# A nanobody against an Arc-like DNA binding domain-containing protein

The surface covered by this nanobody was a patch of strands and flanking loops on an Arc-like DNA binding domain-containing protein from Lactobacillaceae. It offered leucines and tyrosines for packing, an arginine, and several polar groups.

Target sequence: MAEDKKKFLLRLDQDLYDHLSETAQQKNRSINAHIEHILEESVKGKSFEQRQITGQVVNGKDIDQNTGLVQVRGIYYRYLTSDNSLAEEAAQYAIVDAVGNILTLRKI

Starting nanobody: QVQLVESGGGVVQPGRSLRLSCAASGFTSSIDIMGWYRQAPGKQRELVARIQLDLGRTNYADSVKGRFTISRDNSKNTMYLQMNSLKPEDTAVYYCAAVTYKSLPNPEIHWGQGTQVTVSS

Structure prediction before any mutation:
């Protein structure tokens, strides 16, 4: 019978394994099932988080046009402006799109 | 040692053109952004043109839109600023800058020494 799951050896630091084993027990999961669940959520969750960021407003003070980065809730993203203008410190910008780690900002 | 060397500055009459060059050398990682800044006497340094090299996106200050064009040659070692229809208010020292993201969240910015552009009758 063909195997329905890929098998490989995963080596973990003991402290990490102990944390995972403890949380697996709290959720009544085997260690393998718990790790698989965490990995599935990690793979799925980035698209959802990107959708939640659209519509937020950033202050121009949080945009560093010299480095091309904007900080949103402690996370650094690259940015584009929708009209290709340079960012202004005194302005506010709406996040109108997010693709990967790149935000598209529109001056309000 | 990382170096950015500007050239092409000079004295020109209003309405004329100049092309600035910025030669980059000594970088061990990809340059992610290159830009041209200028500083007029008594004013703060301002970004006038920027290119995000991996995204192919350019940005311009409103004061130079339609007159200045930033570009890079195919070797990716030299960036240019084509300045057309120059005005006296474009008089400034122009600086090249390069940004690498190797050290996020603290990207590195490297500056050139500057080249003087003077637009006068």
């Amino acid at each position: 019978m063909a195997e329905d799951k890929k098998k490989f050896l995963l080596r973990l630091d003991q402290d990490l394994y102990d944390h995972l084993s403890e949380t697996a027990q709290q959720k009544n999961r085997s260690i393998n099932a718990h790790i698989e669940h965490i990995l599935e959520e990690s793979v799925k969750g980035k698209s959802f988080e990107q959708r939640q960021i659209t519509g937020q407003v950033v202050n121009g003070k949080d945009i560093d046009q010299n480095t091309g980065l904007v900080q949103v809730r402690g996370i650094y993203y690259r940015y584009l402006t929708s009209d290709n203008s340079l960012a202004e410190e005194a302005a506010q910008y709406a996040i109108v799109d997010a693709v990967g780690n790149i935000l598209t900002l529109r001056k309000i | 040692q990382v170096q950015l060397v500007e050239s092409g500055g000079g004295v020109v009459q209003p309405g004329r053109s100049l092309r600035l060059s910025c030669a980059a050398s000594g970088f061990t990682s990809s340059i992610d952004i290159m830009g041209w800044y200028r500083q007029a006497p008594g004013k703060q340094r301002e970004l006038v043109a920027r290119i995000q090299l991996d995204l192919g996106r350019t940005n311009y200050a409103d004061s130079v839109k339609g007159r200045f064009t930033i570009s890079r040659d195919n070797s990716k070692n030299t960036m240019y600023l084509q300045m057309n229809s120059l005005k006296p208010e474009d008089t400034a020292v122009y600086y090249c800058a390069a940004v690498t993201y190797k050290s996020l969240p603290n990207p590195e910015i490297h500056w050139g020494q500057g080249t003087q552009v003077t637009v006068s009758s």

Numbering runs sequentially along each chain. The binder's CDR2 lay across target Arg78 to Leu86, its CDR3 covered target Thr67, Leu69 and Tyr76, and its framework reached target Gln65 and Asn66. All structures and binding effects described here were computed, not measured.

## Around the target's Arg78 and Thr67

The first mutant changed binder Asp32 to Lys in CDR1, where the aspartate had no lasting contact with the target. Incorporating the lysine was predicted to boost affinity, and this mutant became the running best. Lys32 only grazed target Arg78, so the contacts did not explain the gain.

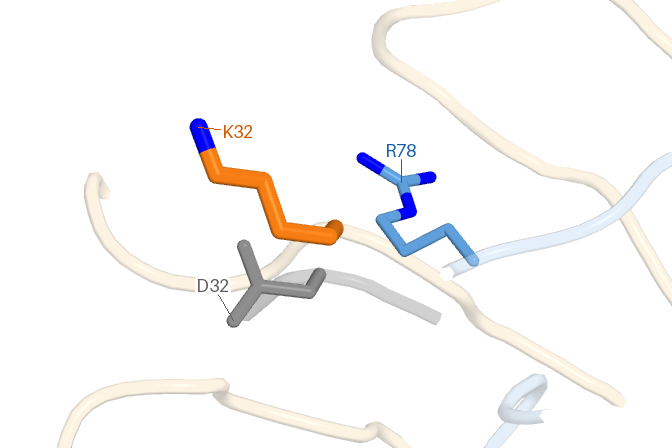
Asp32 to Lys near target Arg78, with the old side chain gray, the new one orange and target residues blue. The close-ups each come from a single predicted structure, whose polar contacts are dashed; the text goes by what most predictions agree on, which may be fewer bonds.

Binder Gln52 to Asn shortened a CDR2 side chain that hydrogen-bonded to target Arg78 and the backbone of Tyr79. The mutant was expected to bind far more weakly than the running best. It could not be placed reliably on the target; perhaps the amide, one carbon closer to the backbone, no longer reached its partners.

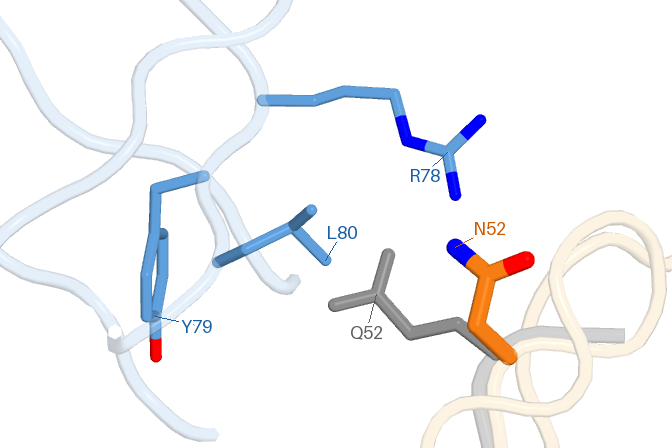
Gln52 to Asn, overlaid on the earlier pose, with target Arg78, Tyr79 and Leu80.

In CDR3, binder Val99 to His replaced a small residue resting against target Thr67. With this edit applied, modelled binding was greatly reduced. No dependable pose emerged, but a larger, more polar ring may have fitted poorly in the valine's space.

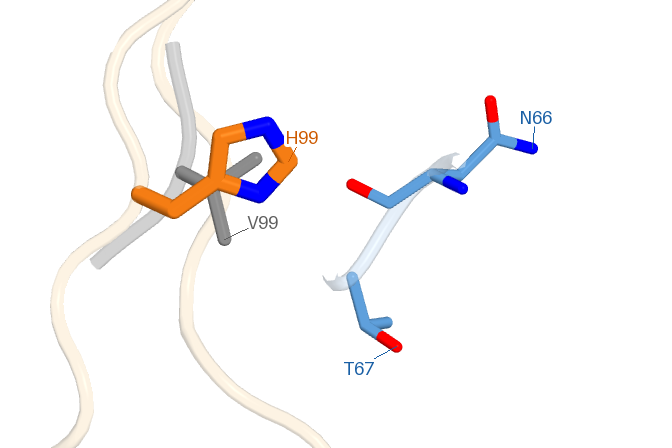
Val99 to His beside target Asn66 and Thr67.

## Along the binder's CDR2

Binder Arg57 to Trp altered a residue that lay against target Leu80 and hydrogen-bonded to Asn84 and the backbone of Thr81. The predicted consequence was weakened binding. Trp57 kept the packing but lost the hydrogen bonds, probably because a rigid ring could not follow the arginine's path. Elsewhere, binder Tyr60 gained a backbone hydrogen bond to target Asn84 while binder Asn59 lost its bond there, and CDR3 lost some packing on target Thr67 and Leu69.

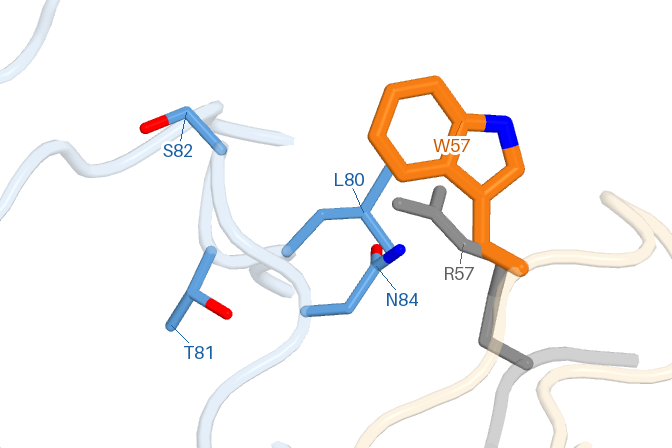
Arg57 to Trp with target Leu80, Thr81, Ser82 and Asn84.

Binder Asn59 to Leu removed an amide that hydrogen-bonded to the backbone of target Asn84 and touched Asn84 and Leu86. Incorporating the leucine was predicted to reduce affinity. It packed along target Asn84, Ser85 and Leu86 without the bond, suggesting that a nonpolar group suited this largely polar loop less well.

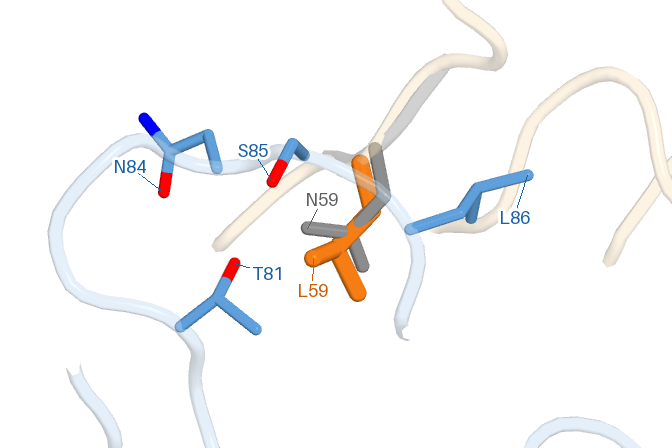
Asn59 to Leu with target Thr81, Asn84, Ser85 and Leu86.

Next came binder Arg50 to Tyr. The arginine had bridged target Tyr79 and the backbone of Gln65 through hydrogen bonds. This mutant was expected to show much weaker binding than the running best. Its placement was uncertain, though a single hydroxyl would presumably struggle to replace the spread of donors on a guanidinium group.

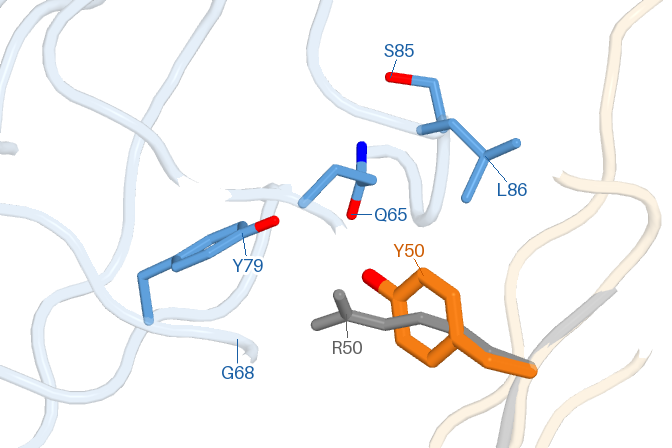
Arg50 to Tyr, overlaid on the earlier pose, with target Gln65, Gly68, Tyr79, Ser85 and Leu86.

Binder Asp54 to Trp replaced the salt-bridge partner of target Arg78. With tryptophan in place, computed binding fell sharply. There was no trustworthy pose to inspect, and both the missing negative charge and the added bulk could have contributed.

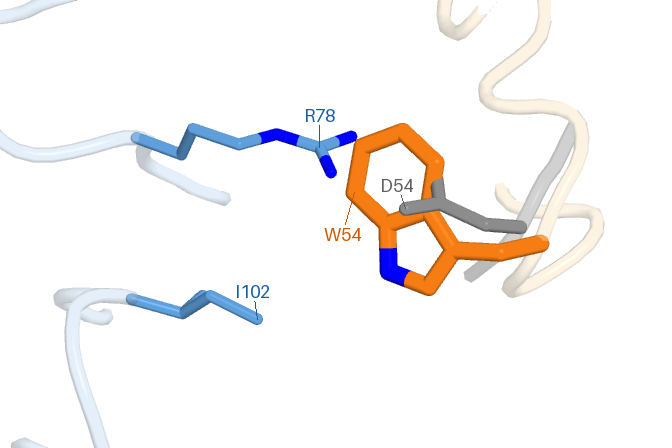
Asp54 to Trp, overlaid on the earlier pose, with target Arg78 and Ile102.

Binder Asp54 to Glu lengthened that same partner of target Arg78 while retaining its charge. The modelled consequence was weaker binding. Glu54 still formed the salt bridge, but binder Gln52 lost its hydrogen bond to the arginine. The extra carbon probably disturbed a shared arrangement in which geometry mattered alongside charge.

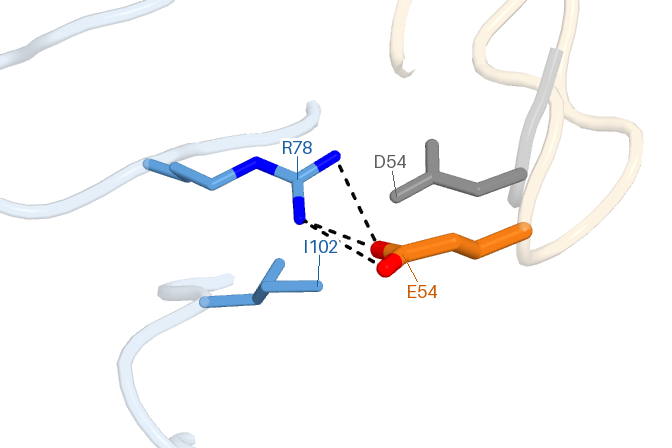
Asp54 to Glu with target Arg78 and Ile102.

Binder Asn59 to Tyr put an aromatic ring in place of the amide bonded to the backbone of target Asn84. This edit was predicted to lower affinity. Tyr59 lay along target Asn84, Ser85 and Leu86 without that bond, and binder Gln52 again lost its bond to target Arg78. As with leucine, packing seemed a poor substitute for an amide.

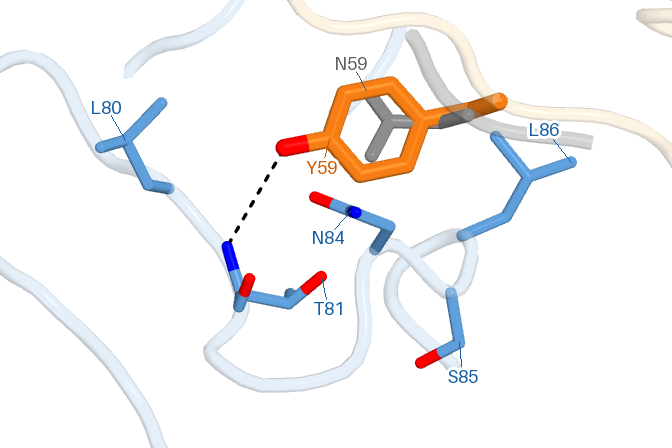
Asn59 to Tyr with target Leu80, Thr81, Asn84, Ser85 and Leu86.

Binder Asn59 to Gln extended the amide side chain that sat against target Asn84 and Leu86. The mutant was expected to bind on par with the running best and was not carried forward. Gln59 touched target Asn84 and Ser85 but also lacked the backbone hydrogen bond. Losing that bond therefore could not alone explain the leucine and tyrosine results; the loop may simply have preferred a modestly sized polar neighbor.

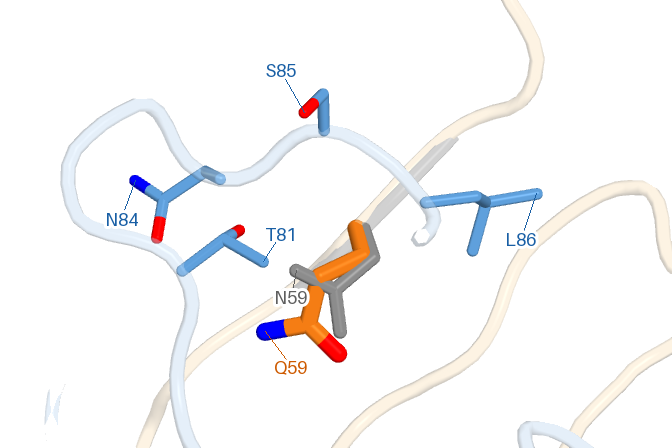
Asn59 to Gln with target Thr81, Asn84, Ser85 and Leu86.

Binder Thr58 to His changed a residue that only brushed target Asn84. With histidine there, predicted binding was maintained, and the running best kept its threonine. His58 made equally little contact, consistent with a position on the margin of the interface.

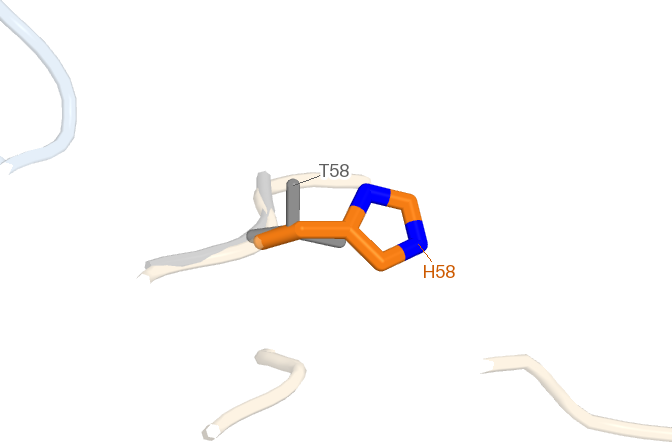
Thr58 to His, with no target residue near enough to draw.

## The target's loops at Thr67 and Asn84

Binder Tyr101 to Trp enlarged a CDR3 ring that hydrogen-bonded to the backbone of target Thr67 and packed against Thr67, Leu69 and Arg78. The computed consequence was weakened binding. Trp101 retained only the Leu69 contact, suggesting that tyrosine's hydroxyl and smaller ring fitted this site better.

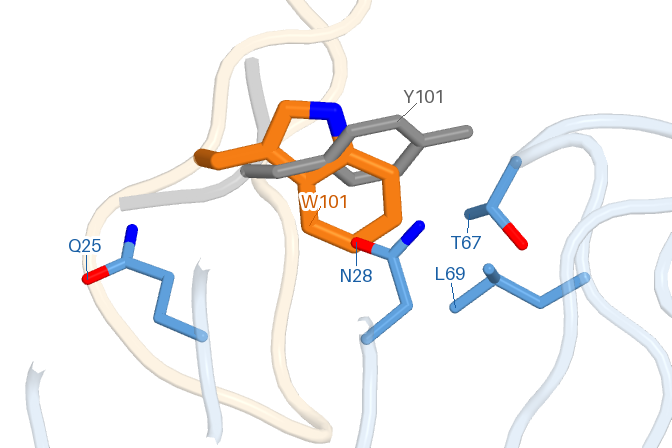
Tyr101 to Trp, with the old binder overlaid on the new pose, near target Gln25, Asn28, Thr67 and Leu69.

Binder Arg57 to Gln revisited the residue that touched target Leu80 and bonded to Thr81 and Asn84. Incorporating glutamine was predicted to raise affinity, and it joined Lys32 in the running best. Gln57 preserved the arginine's contacts and added packing on target Asn84, while binder Asn59 gained packing on target Ser85 and a hydrogen bond to its backbone. Unlike tryptophan, the shorter, flexible glutamine probably let CDR2 settle against the loop with its hydrogen bonds intact.

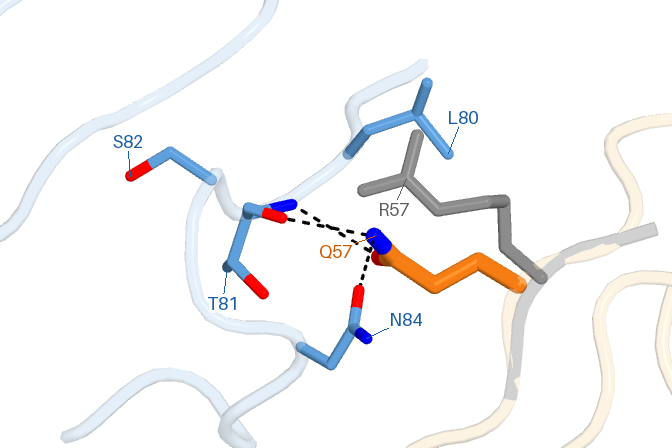
Arg57 to Gln with target Leu80, Thr81, Ser82 and Asn84.

Binder Thr58 to Ile followed, at the position that skimmed target Asn84. The mutant was expected to bind more strongly than the running best and took its place. Ile58 still scarcely met the target, so direct contacts offered no explanation. A branched nonpolar side chain might have steadied the binder's own strand.

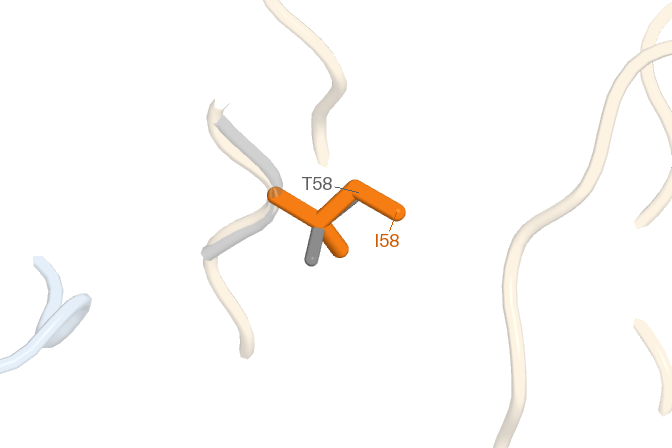
Thr58 to Ile, with no target residue near enough to draw.

## The binder's CDR3 and CDR1 loops

Binder Pro105 to Ser replaced a CDR3 ring that leaned on target Tyr76. With this edit applied, modelled binding was about the same, and the proline stayed. Ser105 also packed against Tyr76, so the contact apparently did not require proline's rigidity.

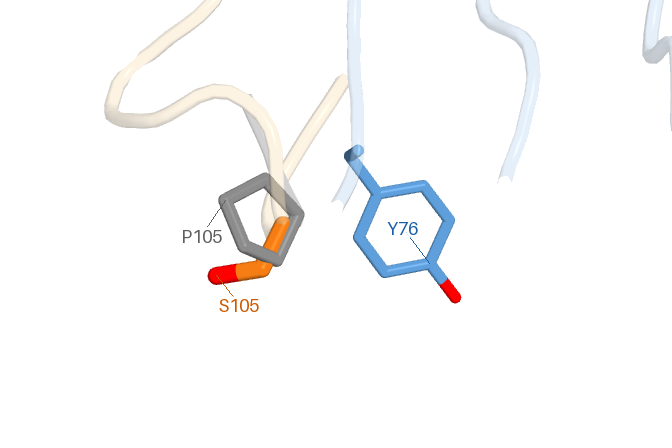
Pro105 to Ser beside target Tyr76.

Binder Asn106 to Asp added a negative charge at a CDR3 position with no persistent target contact. The predicted consequence was preserved binding, and the edit was not kept. Asp106 likewise found no regular partner, which probably explained the indifference.

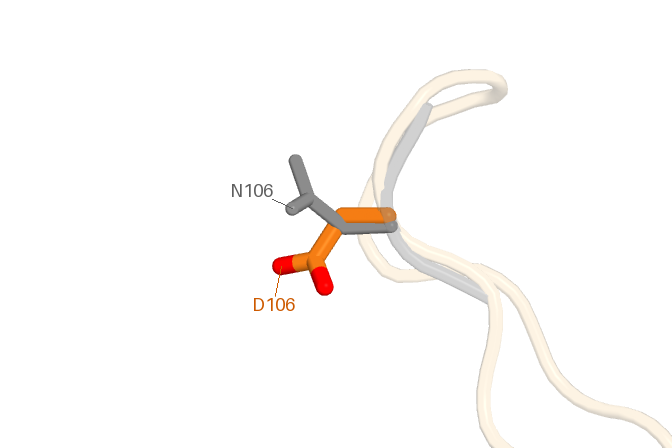
Asn106 to Asp, with no target residue near enough to draw.

Binder Ser29 to Ala removed a CDR1 hydroxyl that had no stable contact with the target. Incorporating alanine was not predicted to alter affinity appreciably, and the serine remained. Ala29 did not engage the target either, so there was presumably little to gain or lose.

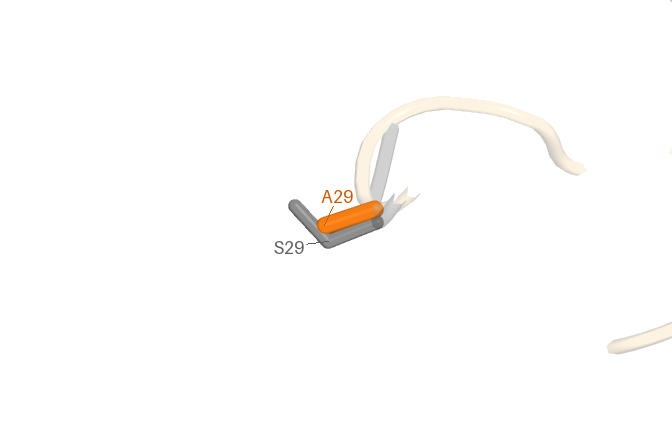
Ser29 to Ala, with no target residue near enough to draw.

## The whole interface

The best design overall carried Asp32 to Lys, Arg57 to Gln and Thr58 to Ile. It was predicted to bind far better than the starting nanobody, and its interface was modelled with confidence.

Final nanobody: QVQLVESGGGVVQPGRSLRLSCAASGFTSSIKIMGWYRQAPGKQRELVARIQLDLGQINYADSVKGRFTISRDNSKNTMYLQMNSLKPEDTAVYYCAAVTYKSLPNPEIHWGQGTQVTVSS

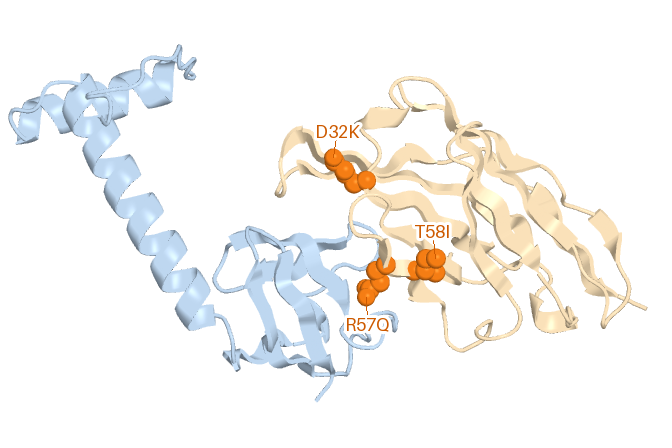
The final complex, with the target pale blue, the binder pale orange and side chains that differ from the start as orange spheres.

The predictions favored a binder with closely fitted polar side chains in CDR2: Arg50 bridging target Gln65 and Tyr79, and Gln52 and the short, acidic Asp54 holding target Arg78. Along the target's Asn84 loop they favored neutral amides at binder positions 57 and 59. In CDR3 they preferred the small Val99 against target Thr67, with Tyr101 bonding to that residue's backbone. Binder Lys32 and Ile58 were also favored, for reasons the contacts left open.

Binder Tyr37, Leu47, Leu55, Leu104, Pro107 and Ile109 supplied the surrounding packing but were never varied. Nor was binder Asp62, which sat near the like charge of target Glu88.

The predictions argued against putting bulky rings at binder positions 50, 54, 57, 59 and 99, enlarging Tyr101, or making position 59 nonpolar. Around target Arg78, they favored keeping side-chain length as well as chemistry, since even shortening binder Gln52 or lengthening Asp54 by one carbon reduced modelled binding.